Scientist: What surface does the binder cover? The target is a DUF5666 domain-containing protein from Pseudomonadota, possibly just one domain of it, and the binder is an antibody Fv.

Target sequence: MSNRLTMGVALAMVVGLALHTSAGFGQNVIEGTVAGTKLTRCTFKPGGCEGTLILETQGEGKIARITINVPLGTPIKKGDEDVYLPTLNGKAVSIVHITERGEKIAKSIEVRTVKP

Starting heavy and light chains: VH: EVQLQESGPSLVKPSQTLSLTCSVTGDSSDDVLWSWIRKFPGNKLEYMGYITDDGNPEYHPSLKSRISITRDTSKNQYYLQLNSVTTEDTATYYCASKIPPVWGAGTTVTVSS VL: DIVLTQSPATLSVTPGDSVSLSCRASQSVDRLVHWYQQKSHESPRLLIKYASKLMSGIPSRFSGSGSGTDFTLSINSVETEDFGMYFCQQAYGDSVTFGGGTKLEIK

Backbone model:
């Protein structure tokens, strides 16, 4: 997994113009390891747990921690399997998100397979 | 792997509060949702509610007025309190973790005069 | 509440028989049904989640199918260790509910 935000990530920045746009427009993809989750409520449907997660990314030789809001109903997948927010702790993930009023909001989450 | 063990009284009188403890041992690093489920005589199952790692409980609507689920992370335990019990609360009580739940061993509670 | 009706209430079979257990929901629950096995003096064990996804460690003779209101747990060539109670659970509604169970017993 490479989360470096060097000159080589210019393509991701072009896609991710959302940081300077209004809510509901532009999506960014970010990858990292989930360092923690915090739940506010759960139902028993897929995507039925809402809360936040803390994503740990590596850029410029430093570890950054980013809080991402996960609304109720957000699709969370491991392959073809729907999984719940709390199962993400310690997992490598790819997150599609938007920025709304300075907060990152997940639109979908994919658990990545990590092999030695 | 997580191990779950229920403990508490086996006999409670009507109108009293039923208090149960779930002791958690083993690897619980992937378990963030802690549930209580009961099985009545006649094999009817009822999902009572849960508490999350950050202390946020959610309860079955039919029980909201008399149930409390709490936890003590320093003891690796979580608890059920059910107020104002009647004979209809006689059941085997299970603690459970995960979604869908993985069940503990169960403890039978009889509510009787 | 969403009612789950399991049938038959009791199923008497000889080891080696293949069987199907029914779970019917009072309204659509999409594919959000889970199946549990409970043997005597044991806690329930999750067999199948989301109608058809077999849990790790569960023998392949178990399978699940269905969507909407009609769900089936199938056991191909029942073994002596399979006797016990089987429950379905729906995860669609705001409140979790369970079926009344099917007892699988030796003929």
């Amino acid at each position: 997994m490479s989360n470096r935000l060097t000159m080589g990530v210019a393509l991701a920045m072009v896609v991710g113009l959302a940081l300077h746009t209004s809510a509901g427009f532009g999506q960014n993809v970010i990858e990292g390891t989930v360092a923690g989750t915090k739940l506010t409520r759960c139902t028993f449907k897929p995507g039925g747990c809402e809360g936040t997660l803390i994503l740990e990314t590596q850029g410029e030789g430093k570890i950054a921690r980013i809080t991402i809001n996960v609304p109720l109903g957000t699709p969370i997948k491991k392959g073809d399997e729907d999984v719940y927010l709390p199962t993400l702790n310690g997992k490598a993930v790819s997150i599609v998100h938007i920025t709304e009023r300075g907060e990152k909001i997940a639109k979908s989450i994919e658990v990545r397979t990590v092999k030695p | 792997e997580v191990q779950l063990q229920e403990s508490g009284p086996s006999l409670v009188k009507p109108s009293q509060t039923l208090s149960l403890t779930c002791s958690v041992t083993g690897d619980s690093s992937d378990d963030v949702l802690w549930s209580w489920i009961r099985k009545f005589p006649g094999n009817k199952l009822e999902y009572m509610g849960y508490i999350t790692d950050d202390g946020n409980p959610e309860y079955h609507p039919s029980l909201k007025s008399r149930i409390s689920i709490t936890r003590d992370t320093s003891k690796n335990q979580y608890y059920l309190q059910l107020n104002s019990v009647t004979t209809e609360d006689t059941a085997t009580y299970y603690c459970a973790s995960k979604i869908p739940p993985v069940w503990g061993a169960g403890t039978t509670v009889t509510v009787s005069s | 509440d969403i009612v789950l009706t399991q049938s038959p209430a009791t199923l008497s079979v000889t080891p080696g028989d293949s069987v199907s257990l029914s779970c019917r929901a009072s309204q659509s629950v999409d594919r959000l049904v889970h199946w549990y096995q409970q043997k005597s003096h044991e806690s329930p064990r999750l067999l199948i989640k989301y109608a058809s996804k077999l849990m790790s460690g569960i023998p392949s003779r178990f399978s699940g199918s269905g969507s909407g209101t009609d769900f089936t747990l199938s056991i191909n060539s029942v073994e002596t260790e399979d006797f016990g109670m089987y429950f379905c659970q729906q995860a669609y509604g705001d409140s979790v509910t369970f079926g009344g169970g099917t007892k699988l017993e030796i003929k």

Colleague: It covers mostly loops, including the target's C42 to P46 stretch, with strand residues L39 and K91 and helical P86 alongside. Numbering runs sequentially along each chain, and binder residues are marked heavy or light. Every structure and binding outcome here comes from computation rather than experiment.

Scientist: The first trial pairs heavy L33F in CDR-H1 with light A91N in CDR-L3. Could that cost the binder some grip?

Colleague: No, the predicted grip tightens, and the pair becomes the running best. Heavy L33 rests on target C42, and the broader phenylalanine also reaches Y84, plausibly a good aromatic partner. Light 91 trades packing on F44 and a backbone hydrogen bond with K45 for a hydrogen bond to the F44 backbone. Some neighbouring contacts go, and neither swap can take the credit alone.

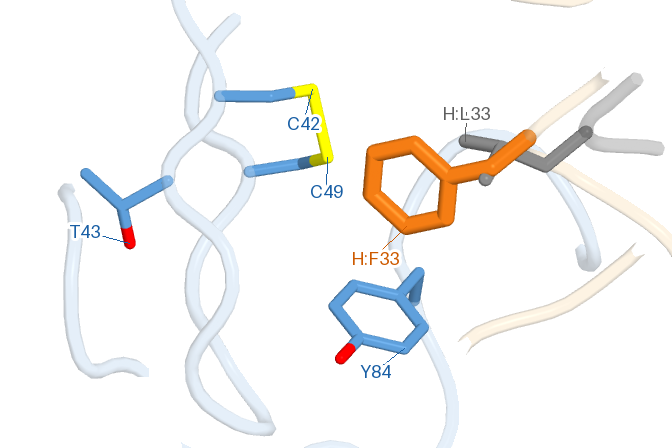
Heavy L33F near target C42, T43, C49 and Y84, with the old binder laid onto the new pose, the old side chain gray, the new one orange and target residues blue. Only one of the repeated predictions is pictured each time, with dashes for its possible hydrogen bonds; a bond that most other predictions lack is treated as absent in the text.

Scientist: I only have budget for improvements. Does heavy S29L in CDR-H1, with heavy Y50F in CDR-H2 and light N91Y, qualify?

Colleague: It doesn't; predicted binding is about flat, so the running best stands. Heavy 29 loses its faint contact with target T87 and K91. Heavy F50, lacking the hydroxyl, keeps F44 and adds C42. Light Y91 replaces the hydrogen bond to F44 with packing, while heavy I99 slips off that residue. The gains and losses may simply cancel.

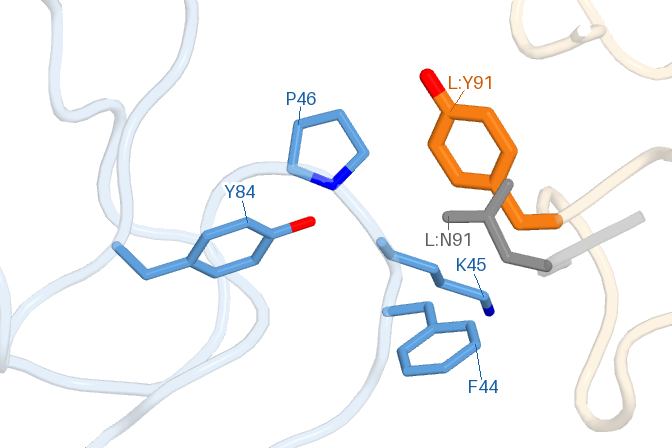
Light N91Y beside target F44, K45, P46 and Y84.

Scientist: Do heavy D30L and heavy F33W, both in CDR-H1, leave affinity intact?

Colleague: No, predicted affinity drops. Heavy D30 forms salt bridges with target K78 and K91, whereas leucine only grazes T87. Tryptophan spreads further than phenylalanine, adding T43 and F44, though light Y50 loses P46. I suspect the extra packing can't repay the lost charge pairing, but the bulkier ring could also be at fault.

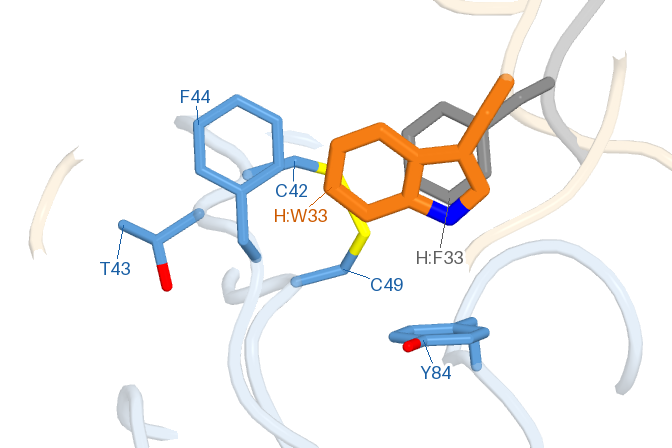
Heavy F33W among target C42, T43, F44, C49 and Y84.

Scientist: Would light Y92E, in CDR-L3, count as an affinity-maturing swap?

Colleague: No, predicted affinity stays about level, and the tyrosine remains. It lies against target K45, while glutamate forms a salt bridge with that lysine, and light Y50 again loses P46. Lysine offers both a greasy stem and a charged tip, so the two ways of meeting it may be worth about the same.

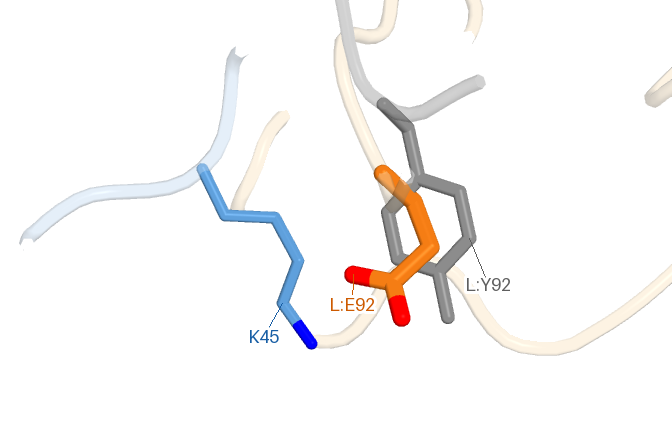
Light Y92E next to target K45.

Scientist: Can heavy D54L in CDR-H2, with light N91S, be regarded as beneficial for engaging the target?

Colleague: Yes, it is predicted to be beneficial, and both swaps join the running best. Heavy D54 touches target L39 and hydrogen-bonds to its backbone. Leucine gives up that bond but lies along L39, T40 and R41, which suggests this edge suits a nonpolar side chain. Light S91 loses the asparagine's hydrogen bond and only brushes F44. Elsewhere, light R31 gains a salt bridge with target D82, and light K53 settles against E81. Either swap could be responsible.

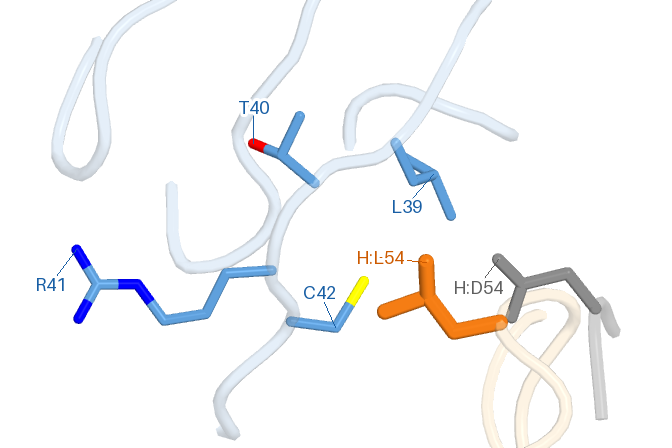
Heavy D54L along target L39, T40, R41 and C42, with the old binder laid onto the new pose.

Scientist: Could light L32F, in CDR-L1, weaken the binder's hold?

Colleague: Yes, the modelled hold loosens. Leucine and phenylalanine both sit on target P46, so the ring finds no new partner. Meanwhile heavy L54 loses T40 and light K53 loses its packing on E81. The added bulk may nudge the binder away from other contacts.

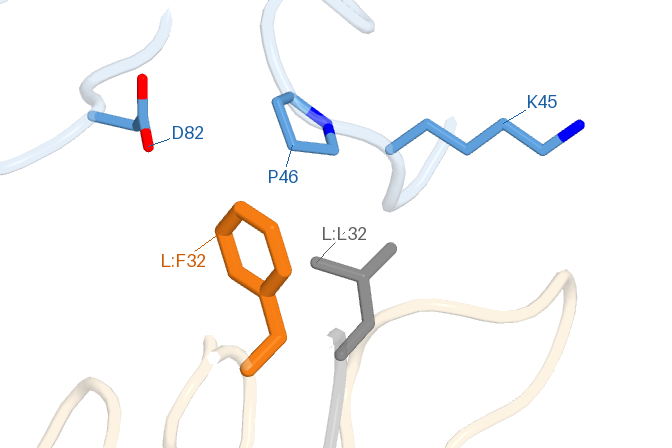
Light L32F near target K45, P46 and D82.

Scientist: Does heavy D30T with light S91N earn a place in my budget?

Colleague: It doesn't; predicted binding goes down. Threonine can't replace the salt bridge from heavy D30 to target K91 and only skims T87. The restored light N91 packs against F44 and CDR-H1 picks up some packing, but light R31 loses D82. Both trials that remove heavy D30 fare worse, which points to its charge, although neither changes it alone.

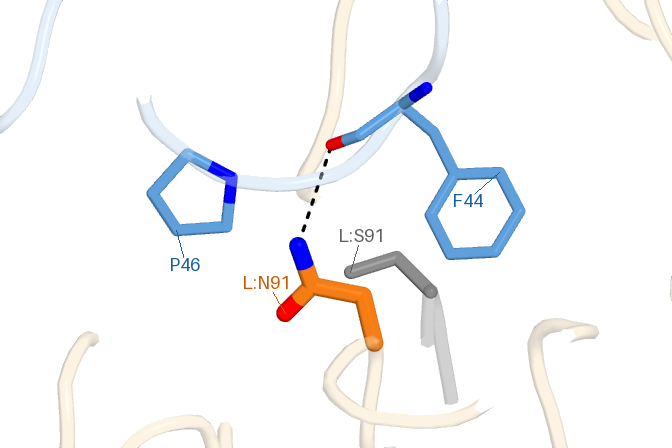
Light S91N beside target F44 and P46.

Scientist: Is affinity preserved with heavy L54M and light D94W, the latter in CDR-L3?

Colleague: No, predicted affinity falls sharply. Methionine keeps only target L39 of the stretch that leucine covers, and the light R31 bridge to D82 disappears. Light 94 hardly meets F44 as either aspartate or tryptophan, so a large ring arrives with little to pack against. Branched leucine may fit better than flexible methionine, but these contacts don't fully explain so large a fall.

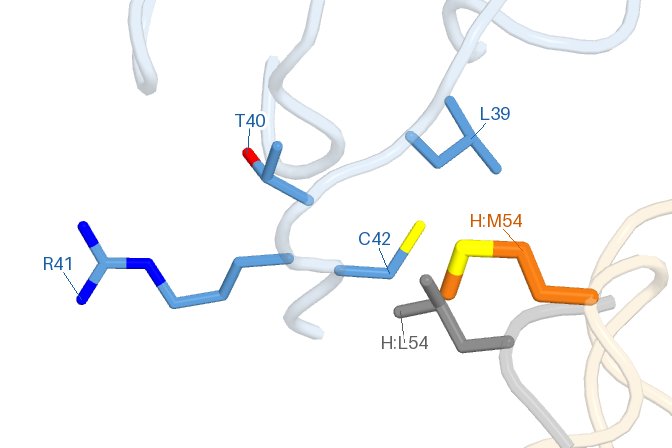
Heavy L54M along target L39, T40, R41 and C42.

Scientist: Would heavy I99P in CDR-H3, with light S95G in CDR-L3, mature affinity?

Colleague: No, it erodes the computed affinity. Proline keeps the isoleucine's contact with target F44 and adds Y84, while glycine loses the serine's slight touch on F44. Light R31 again lets go of D82. The contacts give no clear cause, though proline restricts a backbone and glycine frees it, so loop shape may suffer.

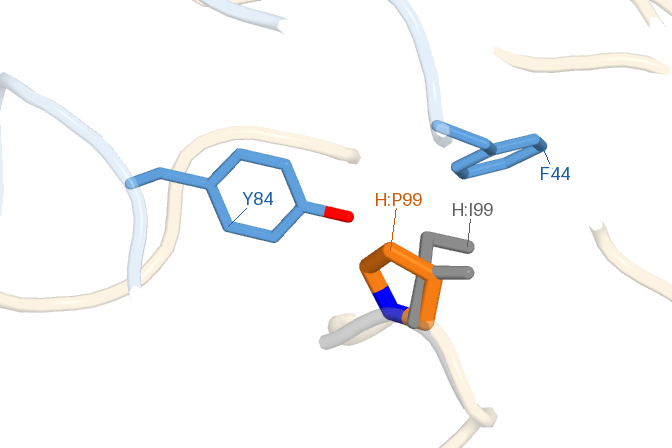
Heavy I99P near target F44 and Y84.

Scientist: Is heavy I99T, together with light K53T in CDR-L2, helpful for engagement?

Colleague: No, it is predicted to be detrimental. Heavy T99 stays on target F44 and adds a hydrogen bond to Y84. Light K53 both packs and forms a salt bridge with E81, and the short, neutral threonine does neither. Losing that pairing is a plausible cause, as is putting a polar group beside the F44 ring.

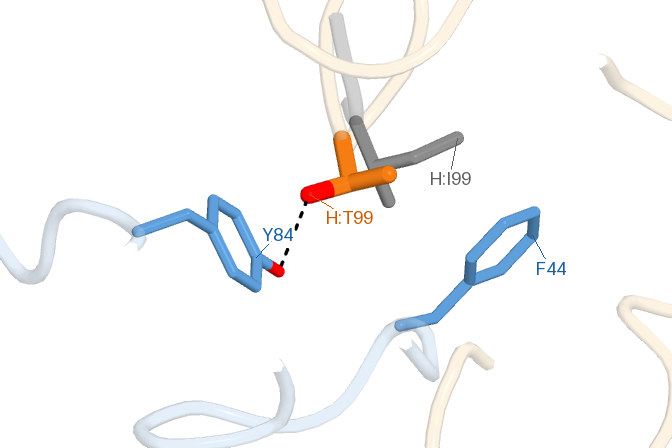
Heavy I99T near target F44 and Y84.

Scientist: Could light Y92W and light G93R, neighbours in CDR-L3, cost some grip?

Colleague: Yes, the predicted grip slackens. Light 92 loses its packing on target K45, light 93 loses its marginal contact with F44, and neither new side chain finds a steady partner. Light D94 gains a hydrogen bond to the F44 backbone, but contacts with D82 and E81 are lost. The loop may not accommodate so much bulk, and arginine brings positive charge near a lysine.

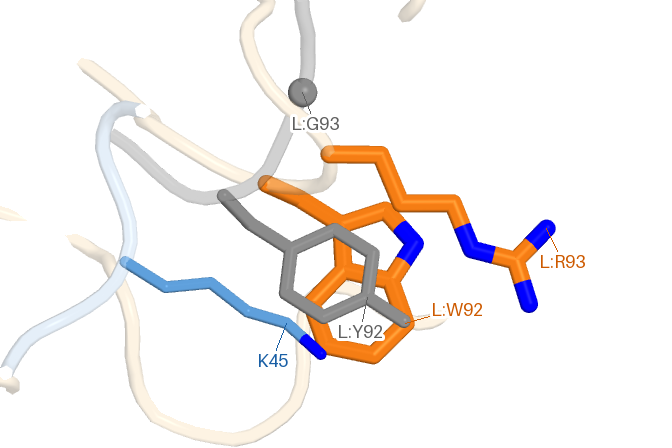
Light Y92W and light G93R near target K45.

Scientist: On my improvements-only budget, does light S91E with light V96D, both in CDR-L3, qualify?

Colleague: It doesn't; modelled binding declines. Light 91 goes from brushing target F44 to brushing K45, with no salt bridge. Light 96 still meets F44, but now puts a carboxylate against a nonpolar ring, where shedding water is likely to be costly. Heavy I99 also moves from F44 to Y84, and light-chain contacts with E81 and D82 are lost.

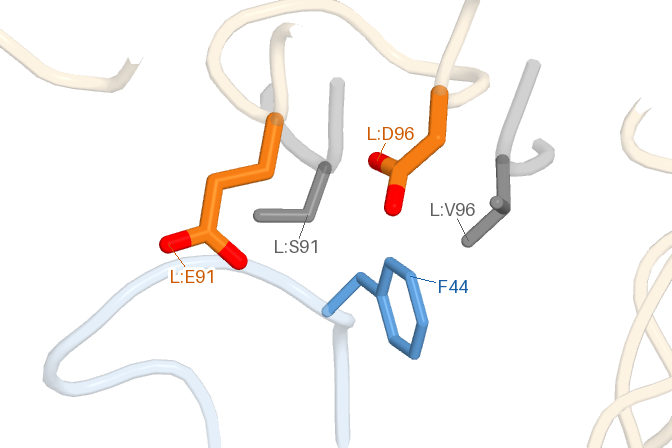
Light V96D and light S91E around target F44.

Scientist: Do heavy S29V, heavy Y50V and heavy I99V, one in each heavy CDR, leave affinity intact?

Colleague: Predicted affinity actually increases, and all three enter the running best. Heavy 29 gives up its faint contact with target P86 and T87, while heavy V50 and heavy V99 still pack against F44. Compact side chains may let that ring seat better, but no new contact explains the gain. The light R31 bridge and light K53 packing vanish here too, so losing them need not mean a worse design.

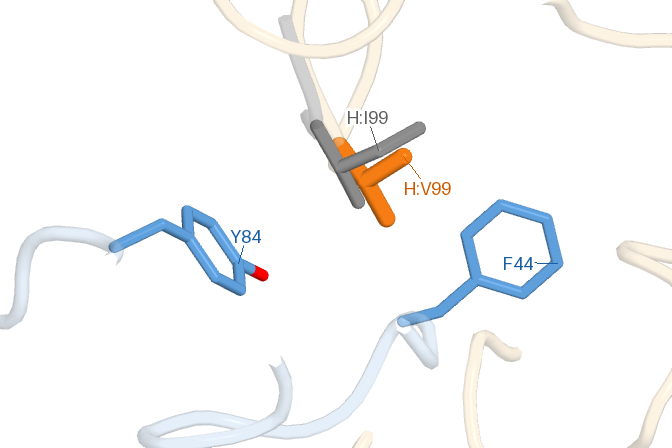
Heavy I99V near target F44 and Y84.

Scientist: On this background, would light L32F be an affinity-maturing swap?

Colleague: No, it wears down predicted affinity. Leucine here touches both target K45 and P46, whereas phenylalanine keeps only P46, and the pose shifts. This lone swap fares worse on both backgrounds, suggesting that the spot suits leucine's shape better than a rigid ring.

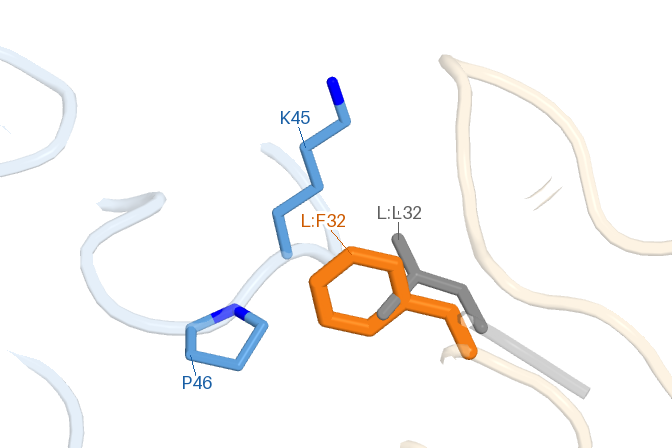
Light L32F beside target K45 and P46.

Scientist: Can light V96I be regarded as beneficial?

Colleague: Yes, the prediction is a benefit, and it joins the running best. Both side chains pack against target F44. Isoleucine keeps valine's branching and adds a carbon, which may fill the space beside the ring more snugly. With nothing else changed, this swap does get the credit.

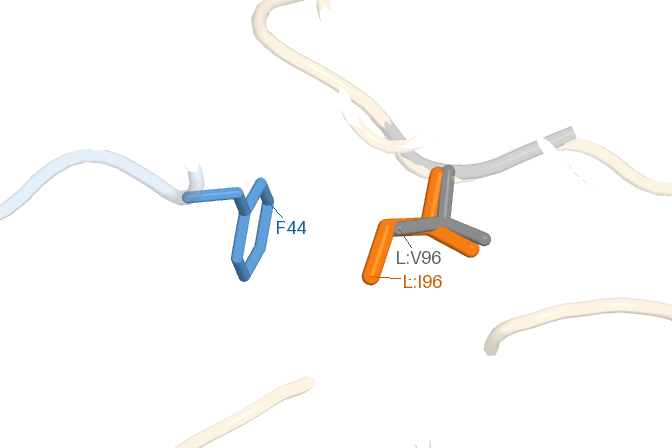
Light V96I against target F44.

Scientist: Which design comes out best overall?

Colleague: That one, carrying heavy S29V, L33F, Y50V, D54L and I99V with light A91S and V96I. It is predicted to bind far better than the start, and its modelled interface is confident.

Final heavy and light chains: VH: EVQLQESGPSLVKPSQTLSLTCSVTGDSVDDVFWSWIRKFPGNKLEYMGVITDLGNPEYHPSLKSRISITRDTSKNQYYLQLNSVTTEDTATYYCASKVPPVWGAGTTVTVSS VL: DIVLTQSPATLSVTPGDSVSLSCRASQSVDRLVHWYQQKSHESPRLLIKYASKLMSGIPSRFSGSGSGTDFTLSINSVETEDFGMYFCQQSYGDSITFGGGTKLEIK

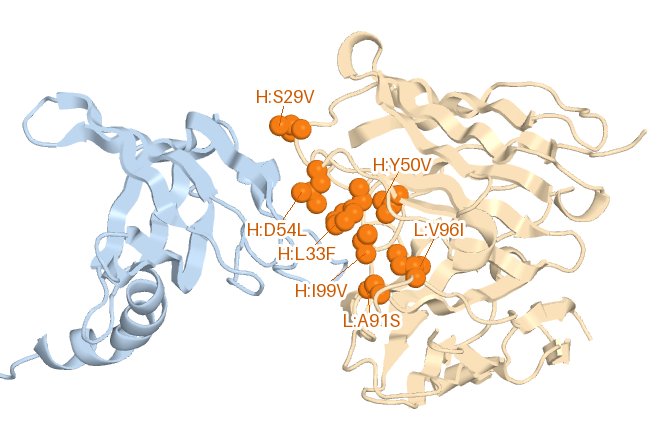
The whole final complex, with the target pale blue, the binder pale orange and side chains that differ from the start as orange spheres.

Scientist: So what does this target want from a binder?

Colleague: The predictions favor a close, largely nonpolar fit around target F44, built from heavy F33, Y47, V50 and V99 with light I96. Heavy F33 also covers target C42, T43 and Y84, and heavy L54 lies along L39 to C42. Light L32 and light Y50 meet target P46, while K45 accepts either tyrosine or glutamate at light 92. Around that core, they favor complementary charges: heavy D30 facing target K78 and K91, and light K49 and K53 facing E81.

They disfavor phenylalanine at light 32. More tentatively, since those swaps come in pairs, avoid removing the charge at heavy 30 or light 53, placing acids beside target F44, crowding light 92 to 94, or putting methionine at heavy 54 or proline at heavy 99.